User: The target is small ribosomal subunit protein bS16 from Natranaerobius thermophilus.

Target sequence: MAVRMRLKRMGAKKQPSYRIVVADVRAPRDGRFIEELGHYNPTTEPVTLEINEEKAKKWLQEGAKPSQKVRSLLTQAGVVEK

Starting minibinder: SLEELRLRRLIERVVALAREIIKERLPEFKKKPEMLKIFKRFIEKVENARSKEEIQRAFTELVSLVEKHGAPEFLADVDDIEEIIDQ

Folding the sequences together gives this model.
């Protein structure tokens, strides 16, 4: 079973608020996911970036592949090294 | 050959999704017309790609440009494109 970490829209289209989630690569894009890792809202001041480090590290150890943007956020949050 | 067929199918899928994103996000593109130019250039690069590696490079450039232009409303769409490329 191949899993990925990706951003998922959380609110209205006018506000780019996102969940950071683990999802099966075969799941539809329409919103099914396995587990929520955190939240990211780049429009708040200060920027909202909340990641459950324990869950993120667990899924990385299990081989979940983060998208390019999620990898950047994990690095920003200090969960992974650059 | 089988590799050529696989590449053509990948190109078709990526281009189709990128065009769908342009249609679905038309209001956002009207607010940020540079992003429309950037997505159209991405489509052109993918249509002319001769390998999966060229598609991957075009995608990495797309991600960089979305971030550079402060266009966070497109981030889930960008992740959608990445998933097709990585299949």
């Amino acid at each position: 079973m191949a899993v990925r970490m990706r951003l998922k829209r959380m609110g209205a289209k006018k506000q780019p608020s996102y969940r950071i989630v683990v999802a099966d690569v075969r799941a539809p894009r329409d919103g099914r996911f396995i587990e929520e890792l955190g939240h990211y809202n780049p429009t708040t001041e200060p920027v909202t970036l909340e990641i459950n480090e324990e869950k993120a590290k667990k899924w990385l150890q299990e081989g979940a592949k983060p998208s390019q943007k999620v990898r950047s956020l994990l690095t920003q949050a200090g969960v992974v090294e650059k | 050959s089988l590799e050529e067929l696989r590449l053509r199918r990948l190109i078709e899928r990526v281009v189709a999704l990128a065009r769908e994103i342009i249609k679905e996000r038309l209001p956002e593109f009207k607010k940020k017309p540079e992003m429309l130019k950037i997505f159209k250039r991405f489509i052109e690069k993918v249509e002319n790609a001769r390998s999966k590696e060229e598609i991957q490079r075009a995608f990495t450039e797309l991600v960089s440009l979305v971030e550079k232009h402060g266009a966070p409303e497109f981030l889930a769409d960008v992740d959608d494109i990445e998933e097709i490329i990585d299949q």

Advisor: Every structure here, and every gain, loss or tie, is computed rather than measured.

User: True or false: with tyrosine in place of Glu83 in helix 4, the binder no longer binds as well as the starting design.

Advisor: True, it is predicted to bind less well. Tyrosine rests against the target's Arg4 and Val25 but gives up glutamate's salt bridge to Arg6, which suggests that the charge matters here.

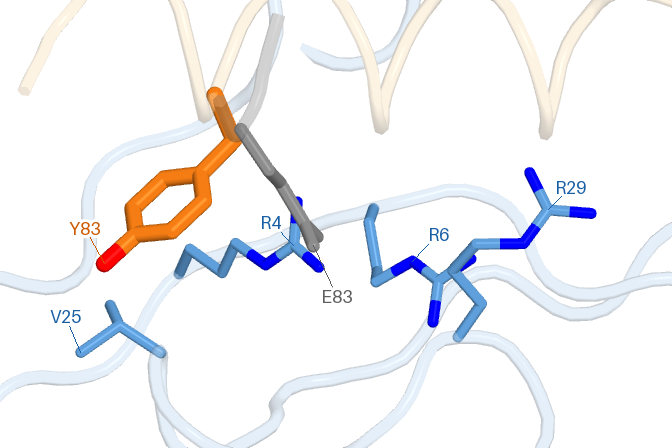
Tyrosine in place of Glu83 near target Arg4, Arg6, Val25 and Arg29, with the old side chain gray, the new one orange and target residues blue. These views use one predicted model apiece and draw its polar contacts as dashes; some don't hold up in repeat predictions, and the text doesn't count them.

User: Determine whether binding rises with leucine in place of Phe59 in helix 3.

Advisor: Yes, predicted binding rises, making this the best design so far. Phenylalanine lies against the target's Gln68, whereas leucine only grazes it, so the contacts don't explain the gain.

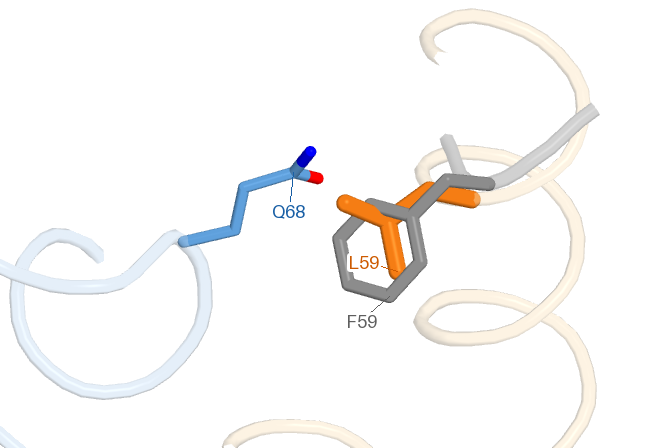
Leucine in place of Phe59, beside target Gln68.

User: Evaluate glutamine in place of Glu28 in helix 1, with phenylalanine for Glu73 and glutamine for Asp80 in helix 4.

Advisor: This probably underperforms the best design so far. Phenylalanine adds packing against the target's Arg9, but position 28 nearly loses contact with target Lys14, and position 80 loses its salt bridges to target Arg6 and Arg29. No single change can be blamed.

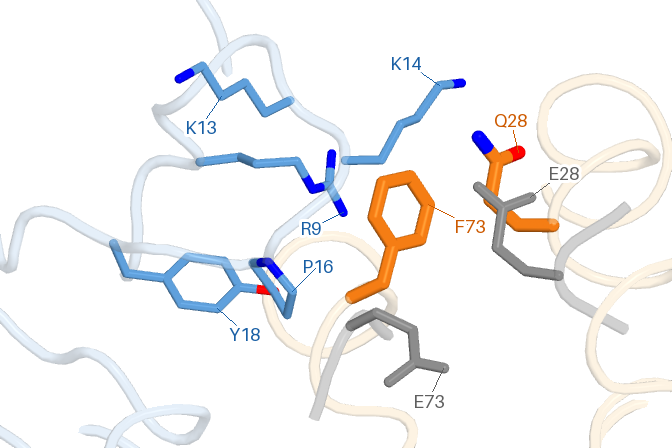
Phenylalanine in place of Glu73 and glutamine in place of Glu28, with target Arg9, Lys14 and Tyr18.

User: True or false: binding weakens with aspartate in place of Arg25 in helix 1, glutamine for Thr60 in helix 3 and methionine for Phe74 in helix 4.

Advisor: True, predicted binding falls sharply, and no reliable complex emerges. Beforehand, Arg25 sits near the target's Arg9, Thr60 hydrogen-bonds to target Gln68, and Phe74 brushes target Tyr18.

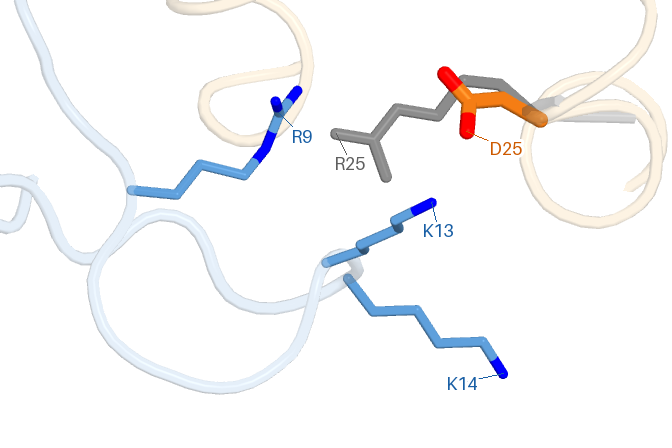
Aspartate in place of Arg25, laid onto the earlier pose near target Arg9, Lys13 and Lys14.

User: Does binding rise with aspartate in place of Arg25 alone?

Advisor: No, it is predicted to fall, though less than in the previous round. Aspartate trades a like-charge approach to the target's Arg9 for a salt bridge with its Lys13. That looks favorable, leaving the loss unexplained.

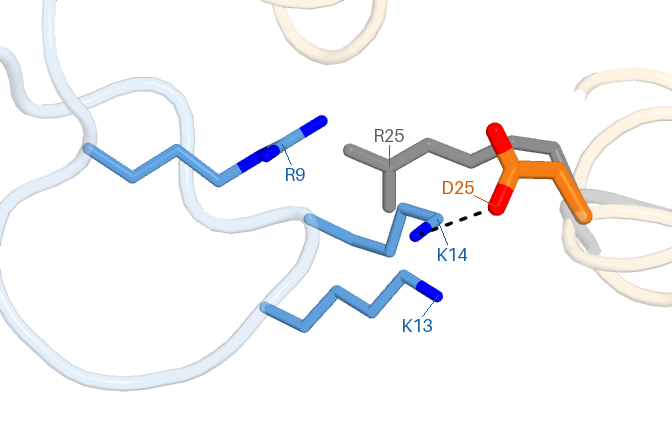
Aspartate in place of Arg25, near target Arg9, Lys13 and Lys14.

User: Evaluate asparagine in place of Lys31 in helix 1, glycine for Val63 in helix 3 and phenylalanine for Pro72 in helix 4.

Advisor: This is expected to outperform the best design so far by a wide margin, and all three changes carry forward. Asparagine removes a positive charge near the target's Lys14, and glycine gives up contact with its Gln68. Phenylalanine, like proline, meets target Pro16 and Pro42. Reduced repulsion or the larger ring may help, but neither is tested alone.

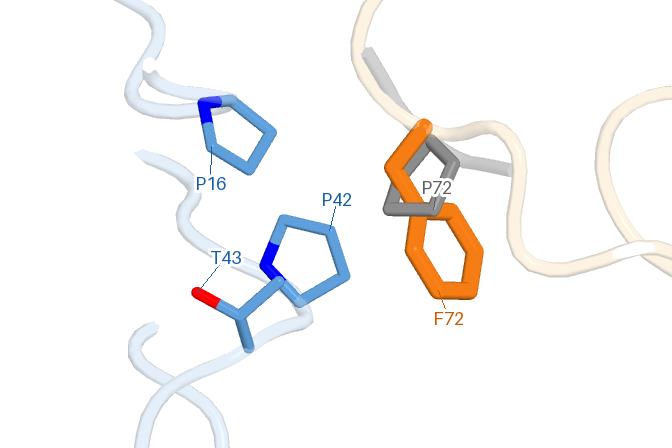
Phenylalanine in place of Pro72, beside target Pro16, Pro42 and Thr43.

User: True or false: with lysine in place of Asp79 in helix 4, the binder no longer binds as well.

Advisor: True, modelled binding is far weaker, and the binder cannot be placed reliably. Aspartate lies against the target's Arg6 and hydrogen-bonds to its Leu7 backbone and Ser67. A long, positive side chain probably cannot fill that role.

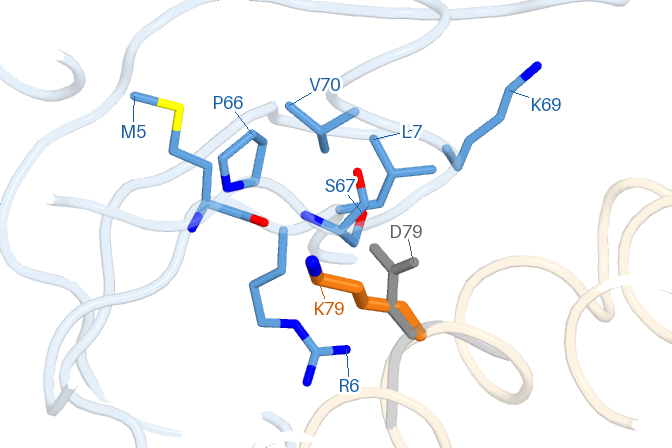
Lysine in place of Asp79, laid onto the earlier pose near target Arg6, Leu7 and Ser67.

User: Determine whether binding rises with glutamate in place of Gln56 in helix 3.

Advisor: No, predicted binding stays flat, so glutamine remains. It only skims the target's Gln68, and glutamate finds no lasting partner. Extra negative charge seems to offer little at this edge.

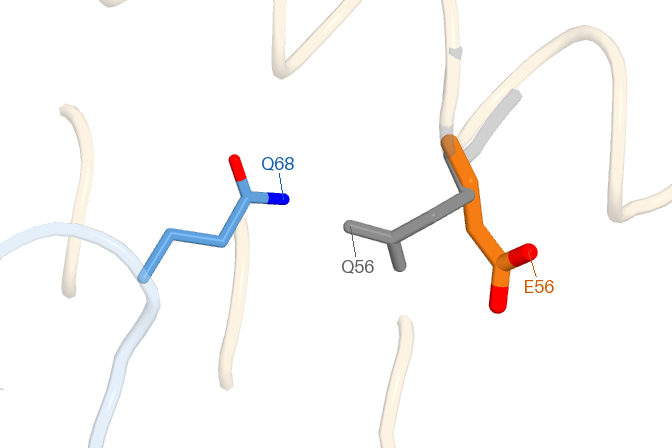
Glutamate in place of Gln56, near target Gln68.

User: Evaluate glutamine in place of Glu67 in helix 3, with aspartate for Glu73 and isoleucine for Asp86 in helix 4.

Advisor: This probably falls far short of the best design so far, and its binding position is uncertain. The changes remove the acids paired with the target's Lys69 and Lys65, and shorten residue 73, which makes backbone hydrogen bonds with target Arg9 and Tyr18. Lost charge pairing is a plausible cause.

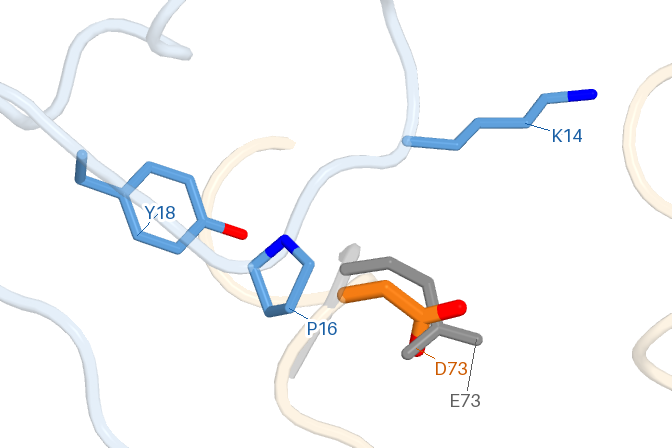
Aspartate in place of Glu73, with target Lys14, Pro16 and Tyr18.

User: True or false: binding weakens with histidine in place of Thr60, isoleucine for Phe74 and tryptophan for Asp79.

Advisor: True, the predicted drop is large, with no trustworthy arrangement of the pair. Tryptophan may be too bulky for aspartate's site by the target's Leu7 and Ser67, though the other changes, near target Gln68 and Tyr18, could contribute.

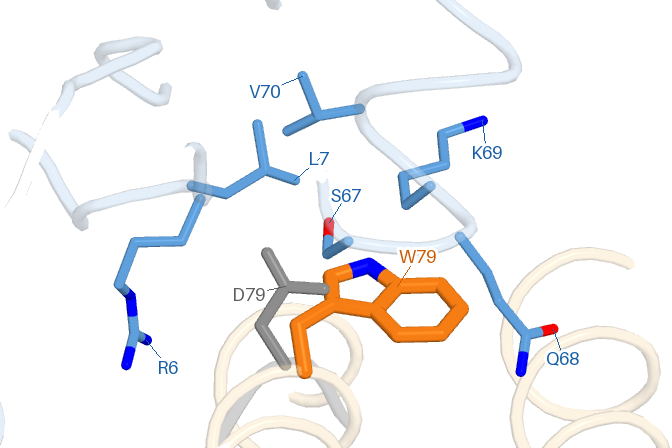
Tryptophan in place of Asp79, laid onto the earlier pose near target Arg6, Leu7 and Ser67.

User: Does binding rise with aspartate in place of Glu83?

Advisor: Yes, computed binding rises, and this becomes the best design so far. Glutamate pairs with the target's Arg6, whereas aspartate bridges both Arg4 and Arg6 and touches Val25. The shorter acid appears to position its charge better. In helix 1, the binder's Leu17 also gains contact with target Arg29, and its Arg25 hydrogen-bonds to the target's Lys13 backbone.

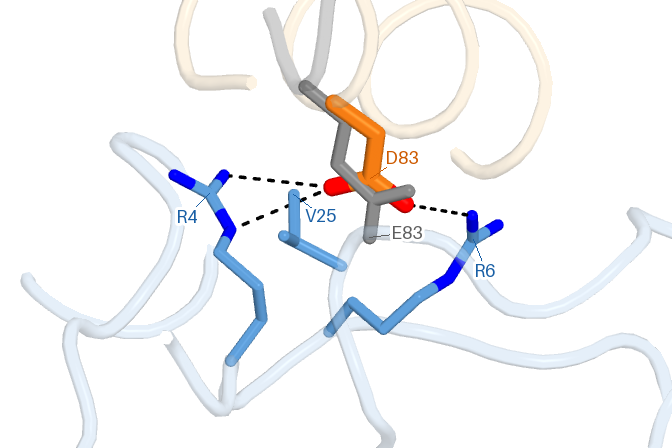
Aspartate in place of Glu83, beside target Arg4, Arg6 and Val25.

User: Evaluate valine in place of Leu75 in helix 4.

Advisor: It is expected to do far worse than the best design so far. Both side chains touch the target's Leu7 and Tyr18, but the binder's Glu73 loses its backbone hydrogen bond with Tyr18, and its Ala76 comes away from target Arg9. Valine, shorter and less suited to helices, may unsettle this stretch.

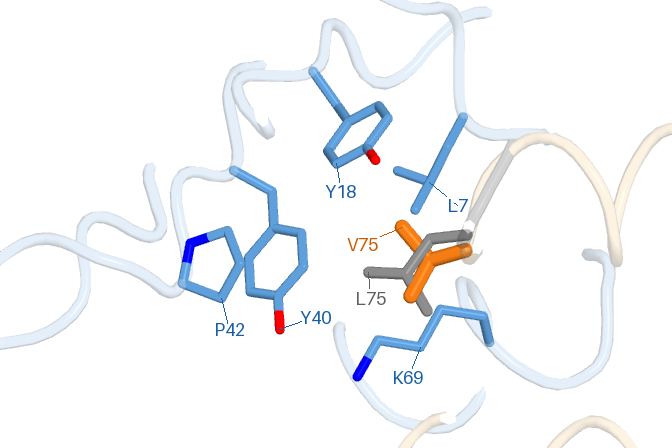
Valine in place of Leu75, near target Leu7, Tyr18 and Tyr40.

User: True or false: with lysine in place of Glu67, the binder no longer binds as well.

Advisor: True, it is predicted to bind far less well, with no dependable bound structure. Glutamate forms a salt bridge with the target's Lys69, so reversing the charge probably turns attraction into repulsion.

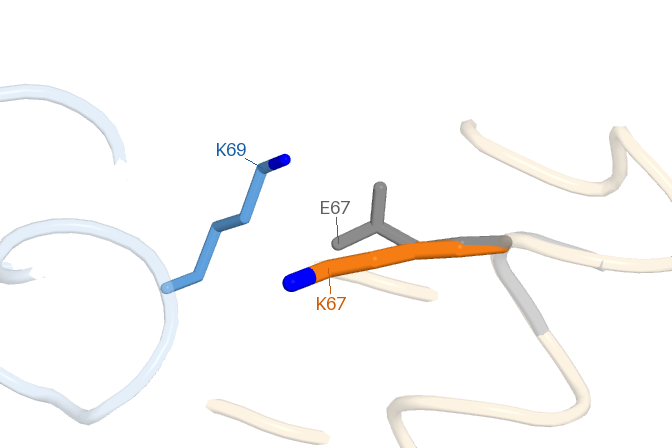
Lysine in place of Glu67, laid onto the earlier pose beside target Lys69.

User: Determine whether binding rises with tyrosine in place of Glu20 and glutamine for Glu24 in helix 1, plus valine for Asp83.

Advisor: No, modelled binding falls. Both helix 1 positions lose their salt bridges to the target's Arg29. Valine still touches target Val25 but cannot pair with Arg4 or Arg6. Any of these losses could matter.

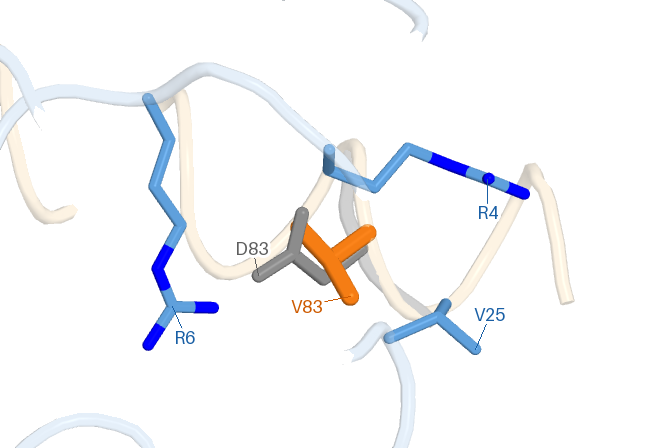
Valine in place of Asp83, beside target Arg4, Arg6 and Val25.

User: Evaluate tyrosine in place of Phe72.

Advisor: It probably matches the best design so far, which keeps phenylalanine. Either residue leans on the target's Pro42 and makes a backbone hydrogen bond with its Tyr18, so the hydroxyl seems to add little.

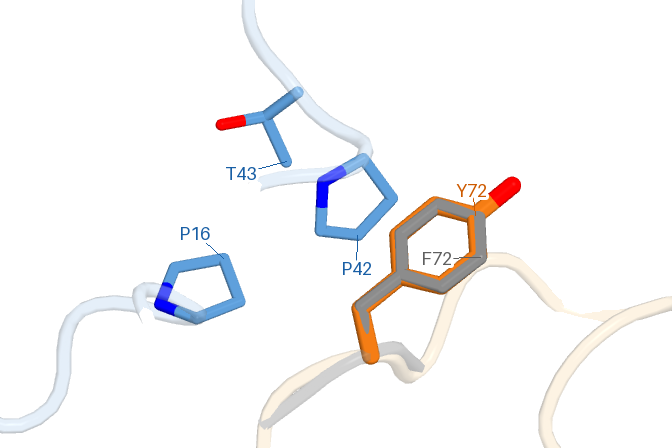
Tyrosine in place of Phe72, near target Pro16, Pro42 and Thr43.

User: True or false: binding weakens with methionine in place of both Arg25 and Gln56, and aspartate for Phe72.

Advisor: True, it is predicted to weaken. Position 25 still touches the target's Lys13 but loses the hydrogen bond to its backbone, while position 56 stays peripheral. Aspartate meets target Pro16 and Pro42, a nonpolar surface that may suit a charge poorly, though its effect is not isolated.

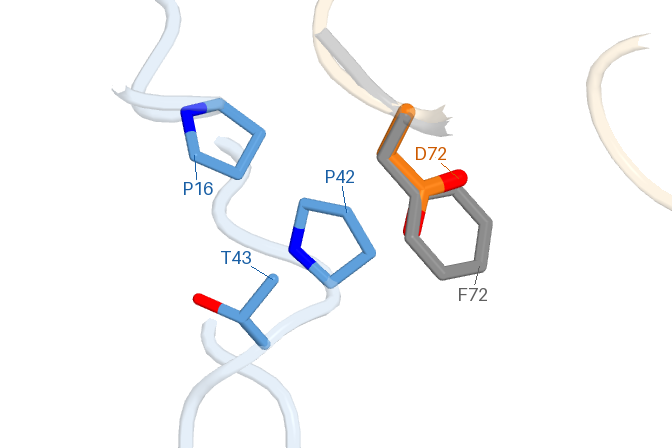
Aspartate in place of Phe72, near target Pro16, Pro42 and Thr43.

User: Does binding rise with glutamine in place of Asp79?

Advisor: No, computed binding falls. Glutamine keeps the hydrogen bonds to the target's Leu7 and Ser67, but the binder's Ala76 loses contacts with target Arg6 and Tyr18, and its Glu20 parts from target Arg29. Aspartate's small size or charge seems to matter too.

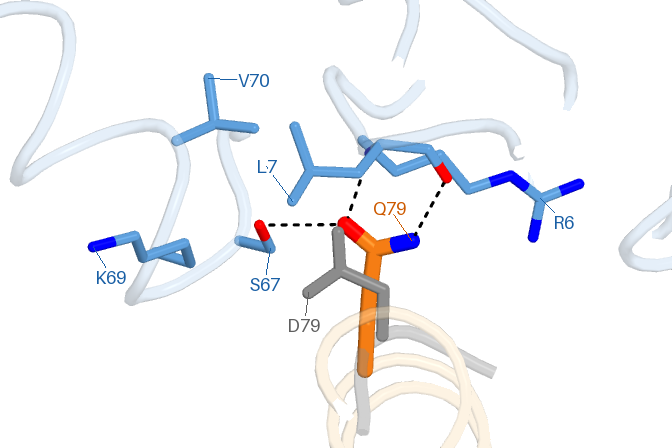
Glutamine in place of Asp79, beside target Arg6, Leu7 and Ser67.

User: Evaluate tyrosine in place of Phe72, lysine for Asp80 and glutamine for Glu82, all in helix 4.

Advisor: This is expected to trail the best design so far by a long way, and no convincing complex forms. The original acids pair with the target's Arg6 and Arg29 from position 80, and its Arg4 from position 82. Since tyrosine alone is neutral, replacing the acids is the likelier cause.

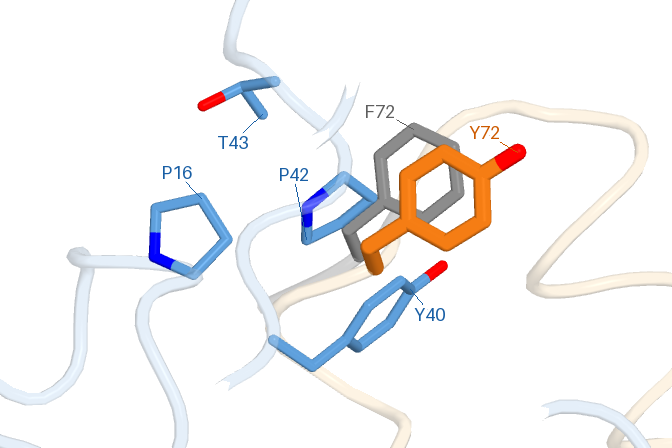
Tyrosine in place of Phe72, laid onto the earlier pose near target Pro16, Tyr40 and Pro42.

User: True or false: binding weakens with leucine in place of Glu24, proline for Glu73 and aspartate for Glu82.

Advisor: True, predicted binding drops steeply. Leucine loses the salt bridge to the target's Arg29. Aspartate still pairs with target Arg4 but no longer packs against Gln68. Proline preserves the backbone hydrogen bonds and adds contact with target Pro16. With so much retained, the contacts don't fully explain the size of the drop.

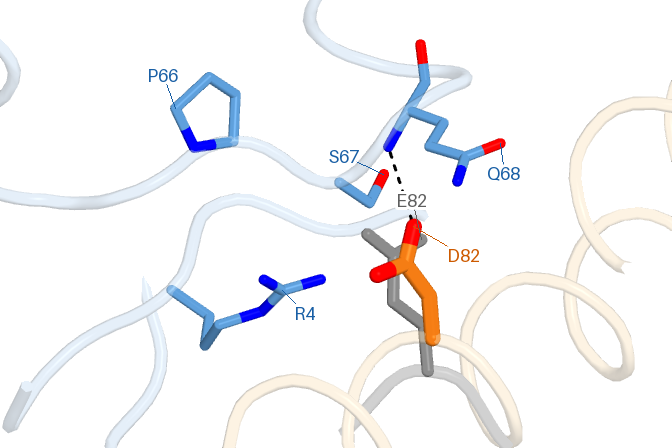
Aspartate in place of Glu82, near target Arg4, Ser67 and Gln68.

User: Which design comes out best overall?

Advisor: The one from round 11, which is predicted to bind far better than the start. It carries Asn31, Leu59, Gly63, Phe72 and Asp83.

Its sequence: SLEELRLRRLIERVVALAREIIKERLPEFKNKPEMLKIFKRFIEKVENARSKEEIQRALTELGSLVEKHGAFEFLADVDDIEDIIDQ

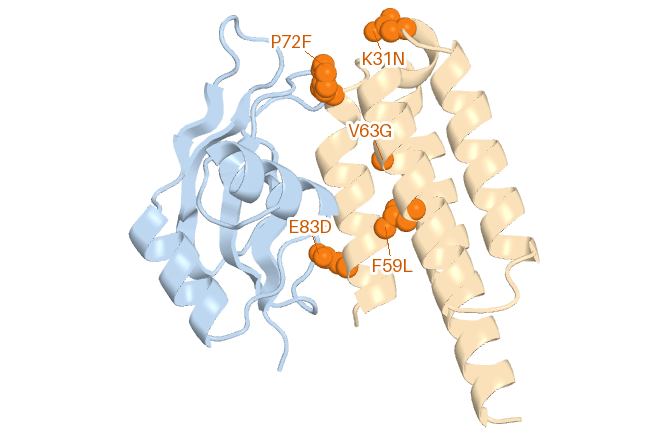
The whole final complex, with the target pale blue, the binder pale orange and side chains that differ from the start as orange spheres.

User: What does this target want from a binder?

Advisor: The predictions favor acids placed to meet its arginines and lysines, mainly along helix 4. The binder's Asp77, Asp80, Glu82, Asp83 and Asp86 face the target's Arg4, Arg6, Arg9, Arg29 and Lys65. From the other helices, Glu67 pairs with target Lys69, and Glu20 and Glu24 with target Arg29. Aspartate is the best residue tried at both 83 and 79, the latter hydrogen-bonding to target Leu7 and Ser67.

They also favor leucine over valine at 75, against the target's Leu7 and Tyr18, and accept phenylalanine or tyrosine at 72, beside its Pro42. They argue against lysine at 67 or 79, longer side chains at 79 and removing paired acids. Nor do they reward negative charge everywhere: it brings nothing at 56 and does harm at 25.